Nanobody variants against DNA polymerase III subunit theta

Our target is theta, a small subunit of bacterial DNA polymerase III. The site is mostly helical, with nonpolar side chains lying among charged ones.

The target sequence is: MSESMKKPRMTQEEEDEIETLTKGLVMRDKMKLPKIDREVEQQRPARLRPWFRERLKFHRDAVRNS

The starting nanobody is: EVQLVESGGGLVQPGRSLTLSCAASGFPISGSFPGWYRQAPGKQRELVAAIHGDKSADADSVKGRFTISRDNAKNSIYLQMNSLRPEDTALYYCAIMDYRRGGGGRRVLKLYWGQGTQVTVSS

The two are predicted to dock like this:
Amino acid sequence: MSESMKKPRMTQEEEDEIETLTKGLVMRDKMKLPKIDREVEQQRPARLRPWFRERLKFHRDAVRNS
Amino acid sequence: EVQLVESGGGLVQPGRSLTLSCAASGFPISGSFPGWYRQAPGKQRELVAAIHGDKSADADSVKGRFTISRDNAKNSIYLQMNSLRPEDTALYYCAIMDYRRGGGGRRVLKLYWGQGTQVTVSS
Repeated sequence: MSESMKKPRMTQEEEDEIETLTKGLVMRDKMKLPKIDREVEQQRPARLRPWFRERLKFHRDAVRNS
Repeated sequence: EVQLVESGGGLVQPGRSLTLSCAASGFPISGSFPGWYRQAPGKQRELVAAIHGDKSADADSVKGRFTISRDNAKNSIYLQMNSLRPEDTALYYCAIMDYRRGGGGRRVLKLYWGQGTQVTVSS
């Protein structure tokens, strides 16, 4: 059984923001802009930082596998 | 007060073109990271194009069909959508990821959203 993706409690606004930011960071990679991952992560509420990291990895992997 | 107002959505036939506009007020868009996102019912919100400085990119899902641009003098961002398909049907949002130094010398991220404009591609 594969481990399901963990999703902490968050509002729709928090969820949308993390998706927006992580997809934005992936687009920055495509444009070869400097990485700002750590700074963006550190500005998230601490309870959401693991989710932020998971979503960033997910979206980067999706682009790499396409 | 920061506002992003999208316009230009509508009903169009497959294969046609449409230009979306996003007028920003309350801050200058120069130096920021504008993007166009879209969301269809039951689907994830998707970043389809973004621009920073003189560089731009589109998502693989729209590759070669959508072009983002900006006009700093009008404080506006545009999305040219060509060769539209039914699967492009979605609510399109202008969003700006603004990342610059804030108080205390460290960089501060701000994210601004518009309310969206509907694009419907149907025969």

Numbering runs sequentially along each chain and follows no antibody scheme. The nanobody's CDR2 loop faces target Met27, Lys30, Met31 and Leu33, while CDR3 faces target Leu21, Ile36, Glu39 and Gln43. All structures and changes in binding here are computed, and none has been checked by experiment. We compare each candidate with the template, the best design so far.

We begin with D58Q, and the complex is predicted to hold as before. Binder residue 58 hydrogen-bonds to target Lys30 through its backbone, which glutamine offers just as aspartate does. The template stays.

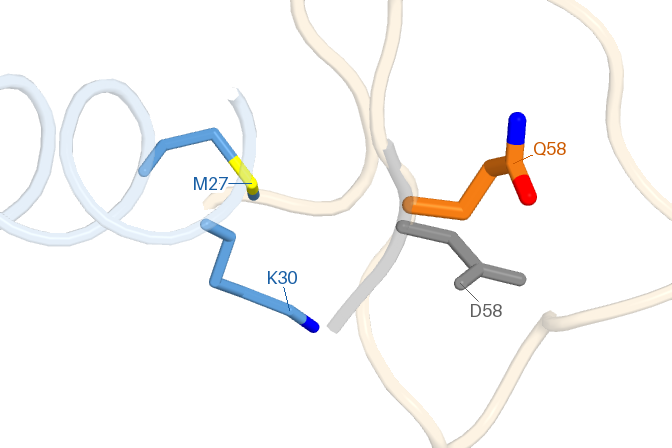
D58Q beside target Met27 and Lys30, with the old side chain gray, the new one orange and target residues blue. Here and below, any dashes link polar atoms that lie close in one sampled model; the text counts only contacts that most of the models share.

The S56A/A57G change helps predicted binding and becomes the template. Binder residue 56 only grazes target Met31, before and after. Binder Ala57 rests against target Met27, Lys30 and Met31, whereas glycine hardly meets them, and neighboring Asp58 gains a salt bridge to target Lys30. Losing a methyl group may let the loop settle, though this candidate cannot separate the two swaps.

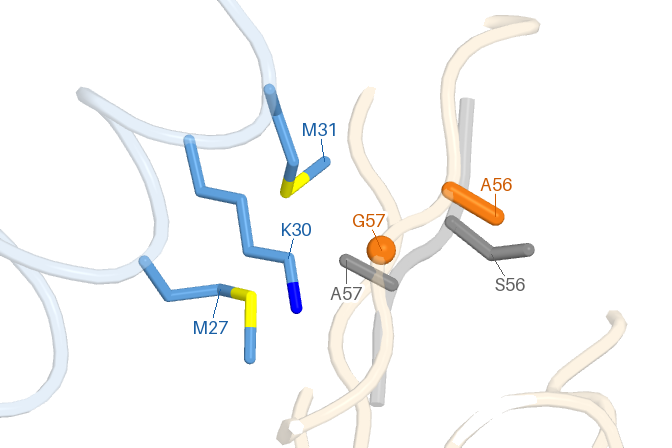
S56A/A57G beside target Met27, Lys30 and Met31.

In the modelled complex, the H52K/D58Y variant binds about as favorably as the template, which we keep. Lysine takes over histidine's contact with target Leu33. Tyrosine retains the backbone bond to target Lys30 but gives up the salt bridge, with no evident net cost for the pair.

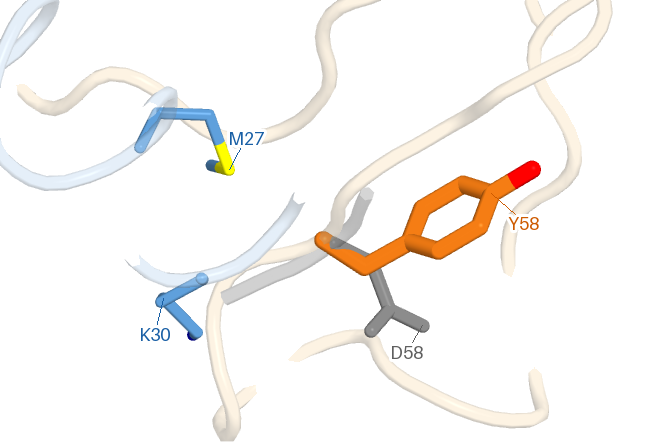
D58Y beside target Met27 and Lys30.

With A59S, the predicted complex stays as stable as before. Alanine and serine both just brush target Met27 and Lys30, so the added hydroxyl seems to find little to do.

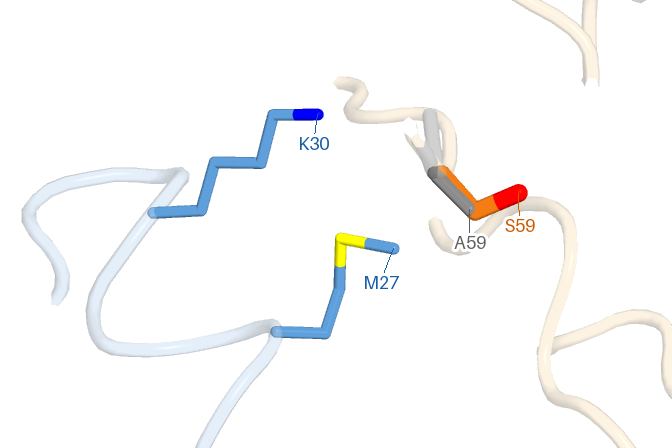
A59S near target Met27 and Lys30.

The Y99R swap, in CDR3, is neutral for predicted binding. Tyrosine lies against target Ile36 and Glu39; arginine keeps the first contact and makes the second a salt bridge. Stripping water from the two charges may cancel what pairing them earns.

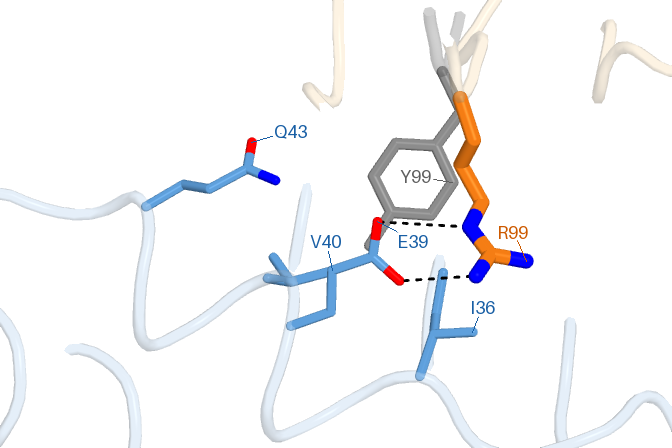
Y99R with target Ile36, Glu39, Val40 and Gln43.

The G57A variant is computed to bind less favorably than the template. The restored methyl presses on target Lys30 and Met31, and binder Phe33 picks up target Met27, so more contact need not mean a better fit. Because this undoes just one of the paired swaps, it shows that glycine itself contributes, and we keep it.

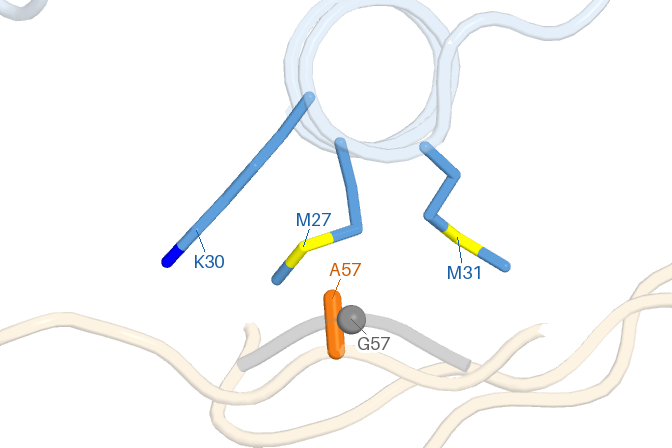
G57A with target Met27, Lys30 and Met31.

After Y99N, the complex is expected to hold about equally well. The shorter asparagine only skims target Ile36, Glu39 and Gln43. Binder Tyr37 also loses its hydrogen bond to the backbone of target Thr20, and binder Leu111 leaves target Leu21. The contacts do not explain why these losses are tolerated.

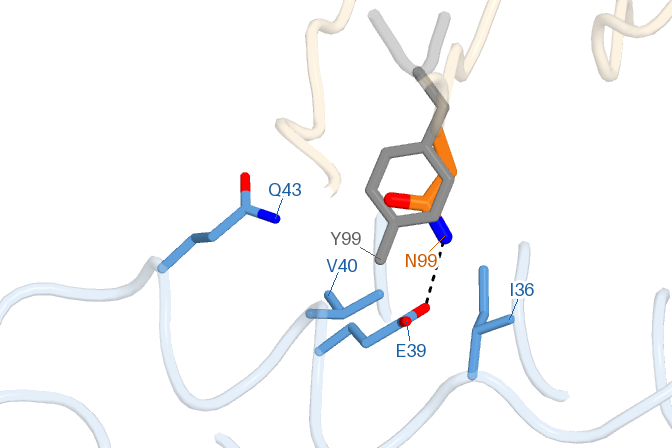
Y99N with target Ile36, Glu39, Val40 and Gln43.

The D58S change makes little difference to predicted binding. Serine drops the salt bridge with target Lys30 and preserves the backbone hydrogen bond, suggesting again that the charge here is dispensable.

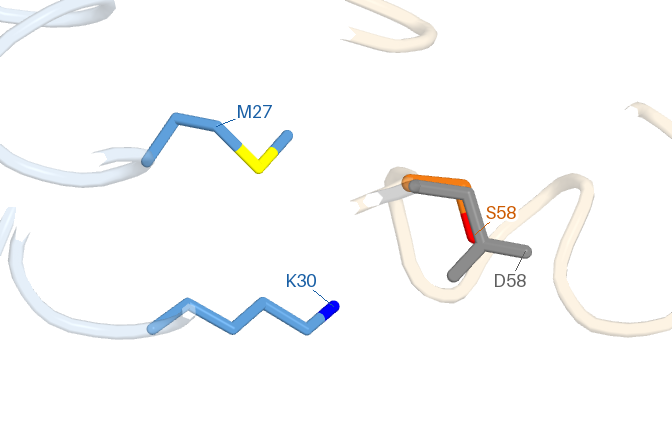
D58S beside target Met27 and Lys30.

Modelled with the target, the A59G variant binds as favorably as the template. Residue 59 remains at the fringe of target Met27 and Lys30, while binder Phe33 gains contact with that methionine. Removing a methyl here brings no clear benefit, and the template is still S56A/A57G.

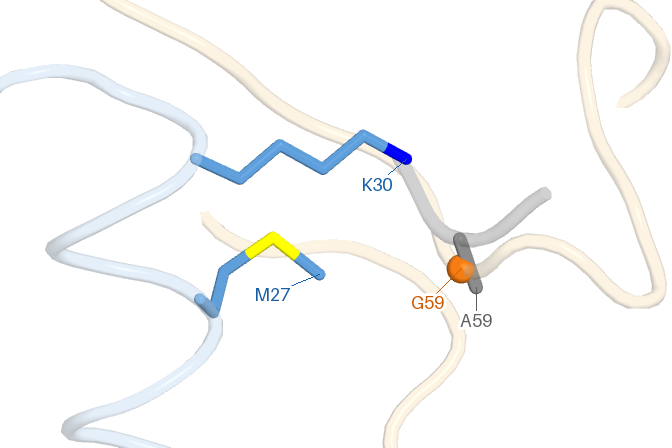
A59G near target Met27 and Lys30.

Owing to Y99F, the predicted complex strengthens, and we carry this swap forward. The ring stays against target Ile36 but leaves target Glu39, which now forms a salt bridge with binder Arg107. Binder Phe33 also reaches target Met27. Unlike tyrosine, arginine or asparagine, phenylalanine is wholly nonpolar, so it may suit the isoleucine while leaving the glutamate to another partner.

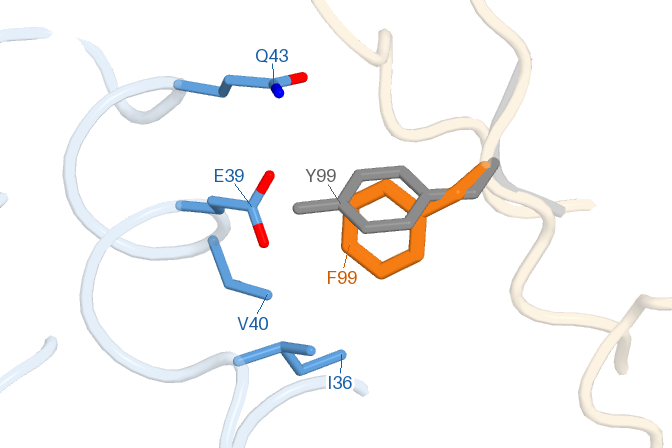
Y99F with target Ile36, Glu39, Val40 and Gln43.

The G57Y change hurts predicted binding badly. Tyrosine spreads over target Met27, Lys30 and Met31 and hydrogen-bonds to the lysine, and binder Ala50 and Lys55 gain contacts too. But target Lys30 loses its bond to the backbone of binder Asp58 and its salt bridge to binder Asp60, and binder Tyr37 loses its bond to target Thr20. As with alanine, added bulk probably disturbs how the loop sits.

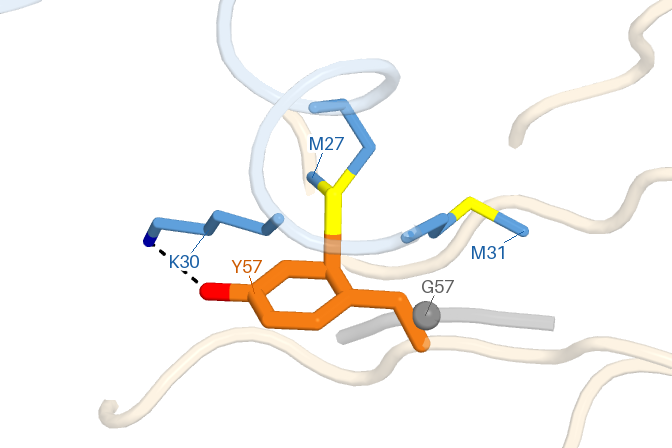
G57Y with target Met27, Lys30 and Met31.

With D58Y alone, the modelled complex is about as strong as before. In this template, aspartate holds target Lys30 only by the backbone hydrogen bond, and tyrosine does the same.

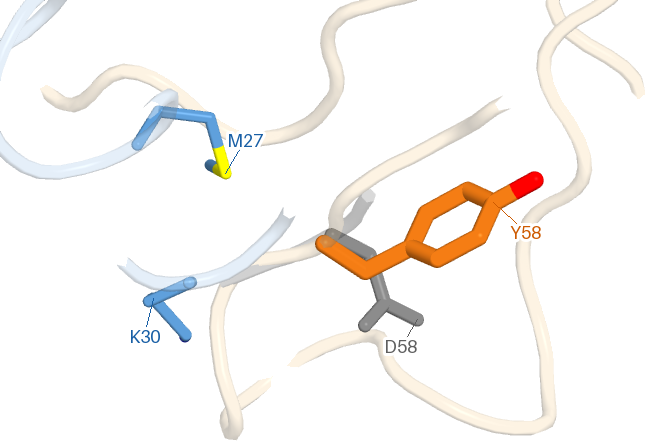
D58Y near target Met27 and Lys30.

The M97L swap is predicted to be neutral for binding. One nonpolar side chain replaces another against target Leu21, and binder Phe33 slips off target Met27 without apparent penalty.

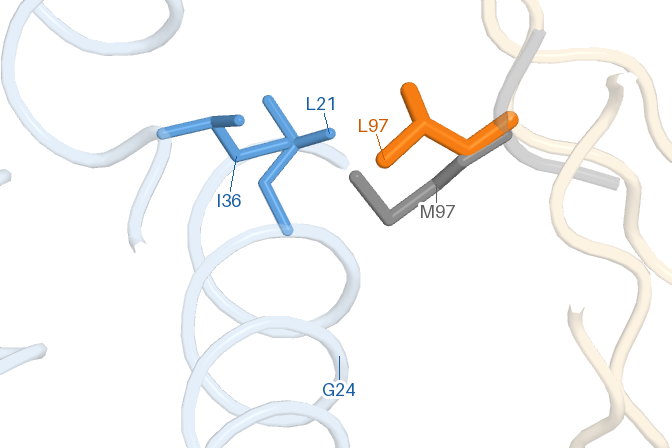
M97L with target Leu21, Gly24 and Ile36.

In the computed complex, the M97E variant binds more favorably than the template and replaces it. Glutamate still leans on target Leu21, presumably through its carbon stem. Binder Lys55 gains contact with target Leu33, while binder Phe33, Leu109 and Leu111 lose target Met27, Val40 and Leu21, respectively. Attraction to nearby target Arg28 is conceivable, but no salt bridge to it appears, and the contacts leave the gain unexplained.

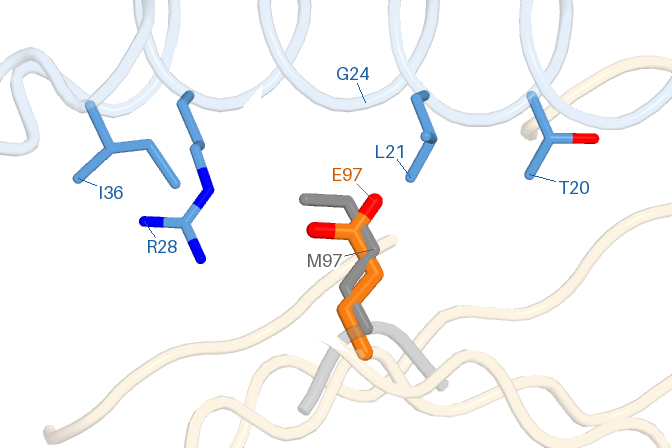
M97E with target Thr20, Leu21, Gly24, Arg28 and Ile36.

Owing to A56D/R107K, the predicted complex weakens sharply. Binder Arg107 has a salt bridge to target Glu39 and a backbone bond to target Gln43; lysine finds no lasting partner. Binder residue 56 goes from grazing target Met31 to grazing Leu33. The whole nanobody shifts, pulling its Phe33 off target Gly24, Arg28 and Met31, and new framework contacts apparently fail to compensate. Either swap could be responsible.

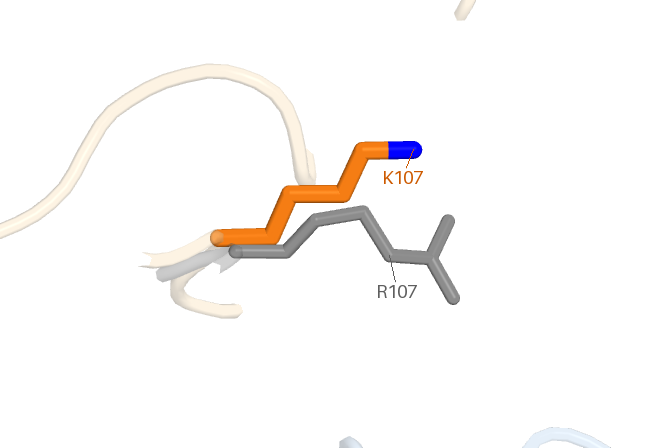
R107K, with the old binder laid onto the new pose and no target residue close enough to draw.

The A56L change leaves predicted binding about where it is. Leucine, though larger, makes the same glancing contact with target Met31 as alanine, which suggests spare room at this position.

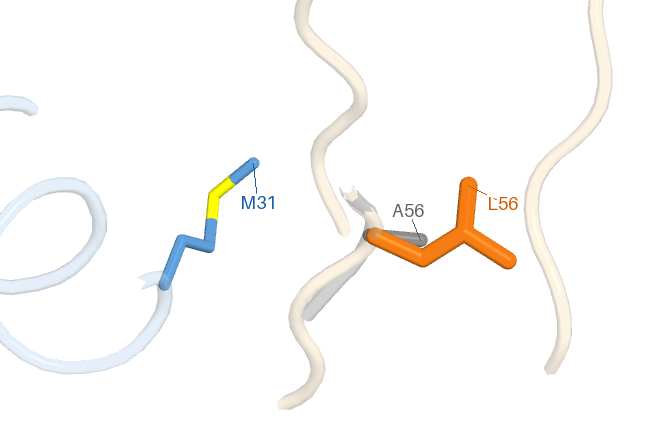
A56L near target Met31.

In the model, the K55T variant binds far less favorably than the template. Lysine lies along target Leu33 and hydrogen-bonds to the backbone of target Lys32. Threonine keeps the first contact but loses the bond, perhaps for lack of reach. The nanobody moves, and its Phe33 trades target Gly24, Arg28 and Met31 for Ile36 and Glu39.

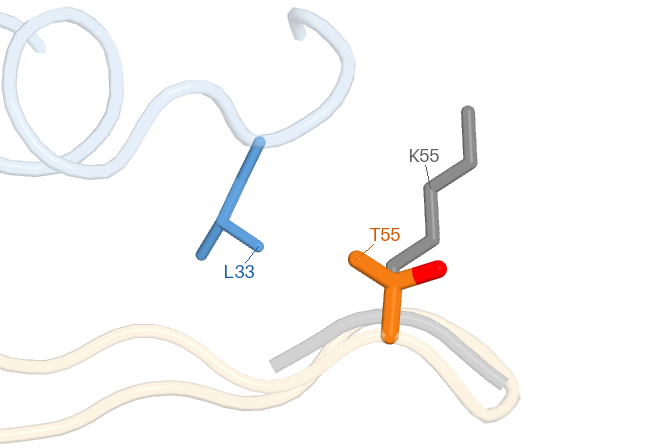
K55T near target Leu33, with the old binder laid onto the new pose.

With D58Y/E97N, the complex is predicted to weaken. Asparagine loses glutamate's contact with target Leu21, tyrosine keeps the backbone bond to target Lys30 without the salt bridge, and binder Lys55 comes off target Leu33. Since D58Y alone is neutral in an earlier template, the short asparagine is the likelier cause, though it is not tested separately.

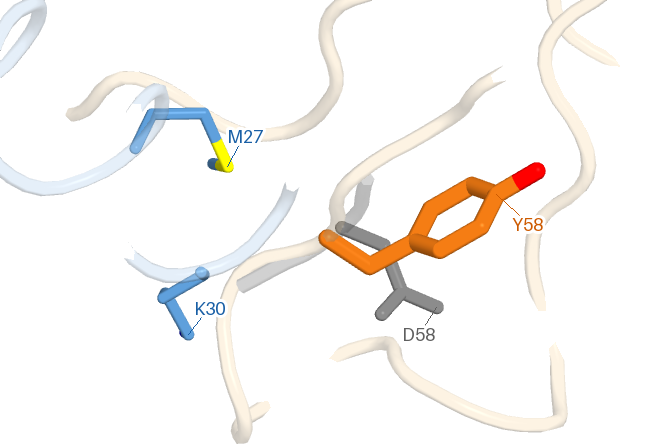
D58Y with target Met27 and Lys30.

The best design overall carries S56A/A57G/M97E/Y99F. It is predicted to bind far better than the start, and its interface is modelled with confidence.

Its sequence is: EVQLVESGGGLVQPGRSLTLSCAASGFPISGSFPGWYRQAPGKQRELVAAIHGDKAGDADSVKGRFTISRDNAKNSIYLQMNSLRPEDTALYYCAIEDFRRGGGGRRVLKLYWGQGTQVTVSS

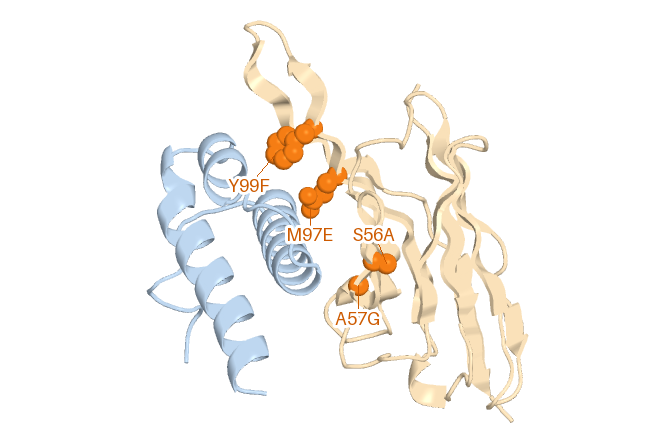
The whole final complex, with the target pale blue, the binder pale orange and side chains that differ from the start as orange spheres.

So what does this target want? The predictions favor a nanobody seated with Phe33 over target Gly24, Arg28 and Met31, and with framework Tyr37 and Trp113 on target Thr20, although none of these is varied here. In CDR2, they favor glycine at 57 and a long lysine at 55 reaching the backbone of target Lys32. Target Lys30 is held by binder Asp60 and the backbone of residue 58, whose side chain seems to matter little.

In CDR3, they favor glutamate at 97 against target Leu21, a nonpolar ring at 99 against target Ile36 and Val40, and keeping Arg107 paired with target Glu39. They argue against adding bulk at binder position 57, shortening Lys55 to threonine, and the combinations A56D/R107K and D58Y/E97N.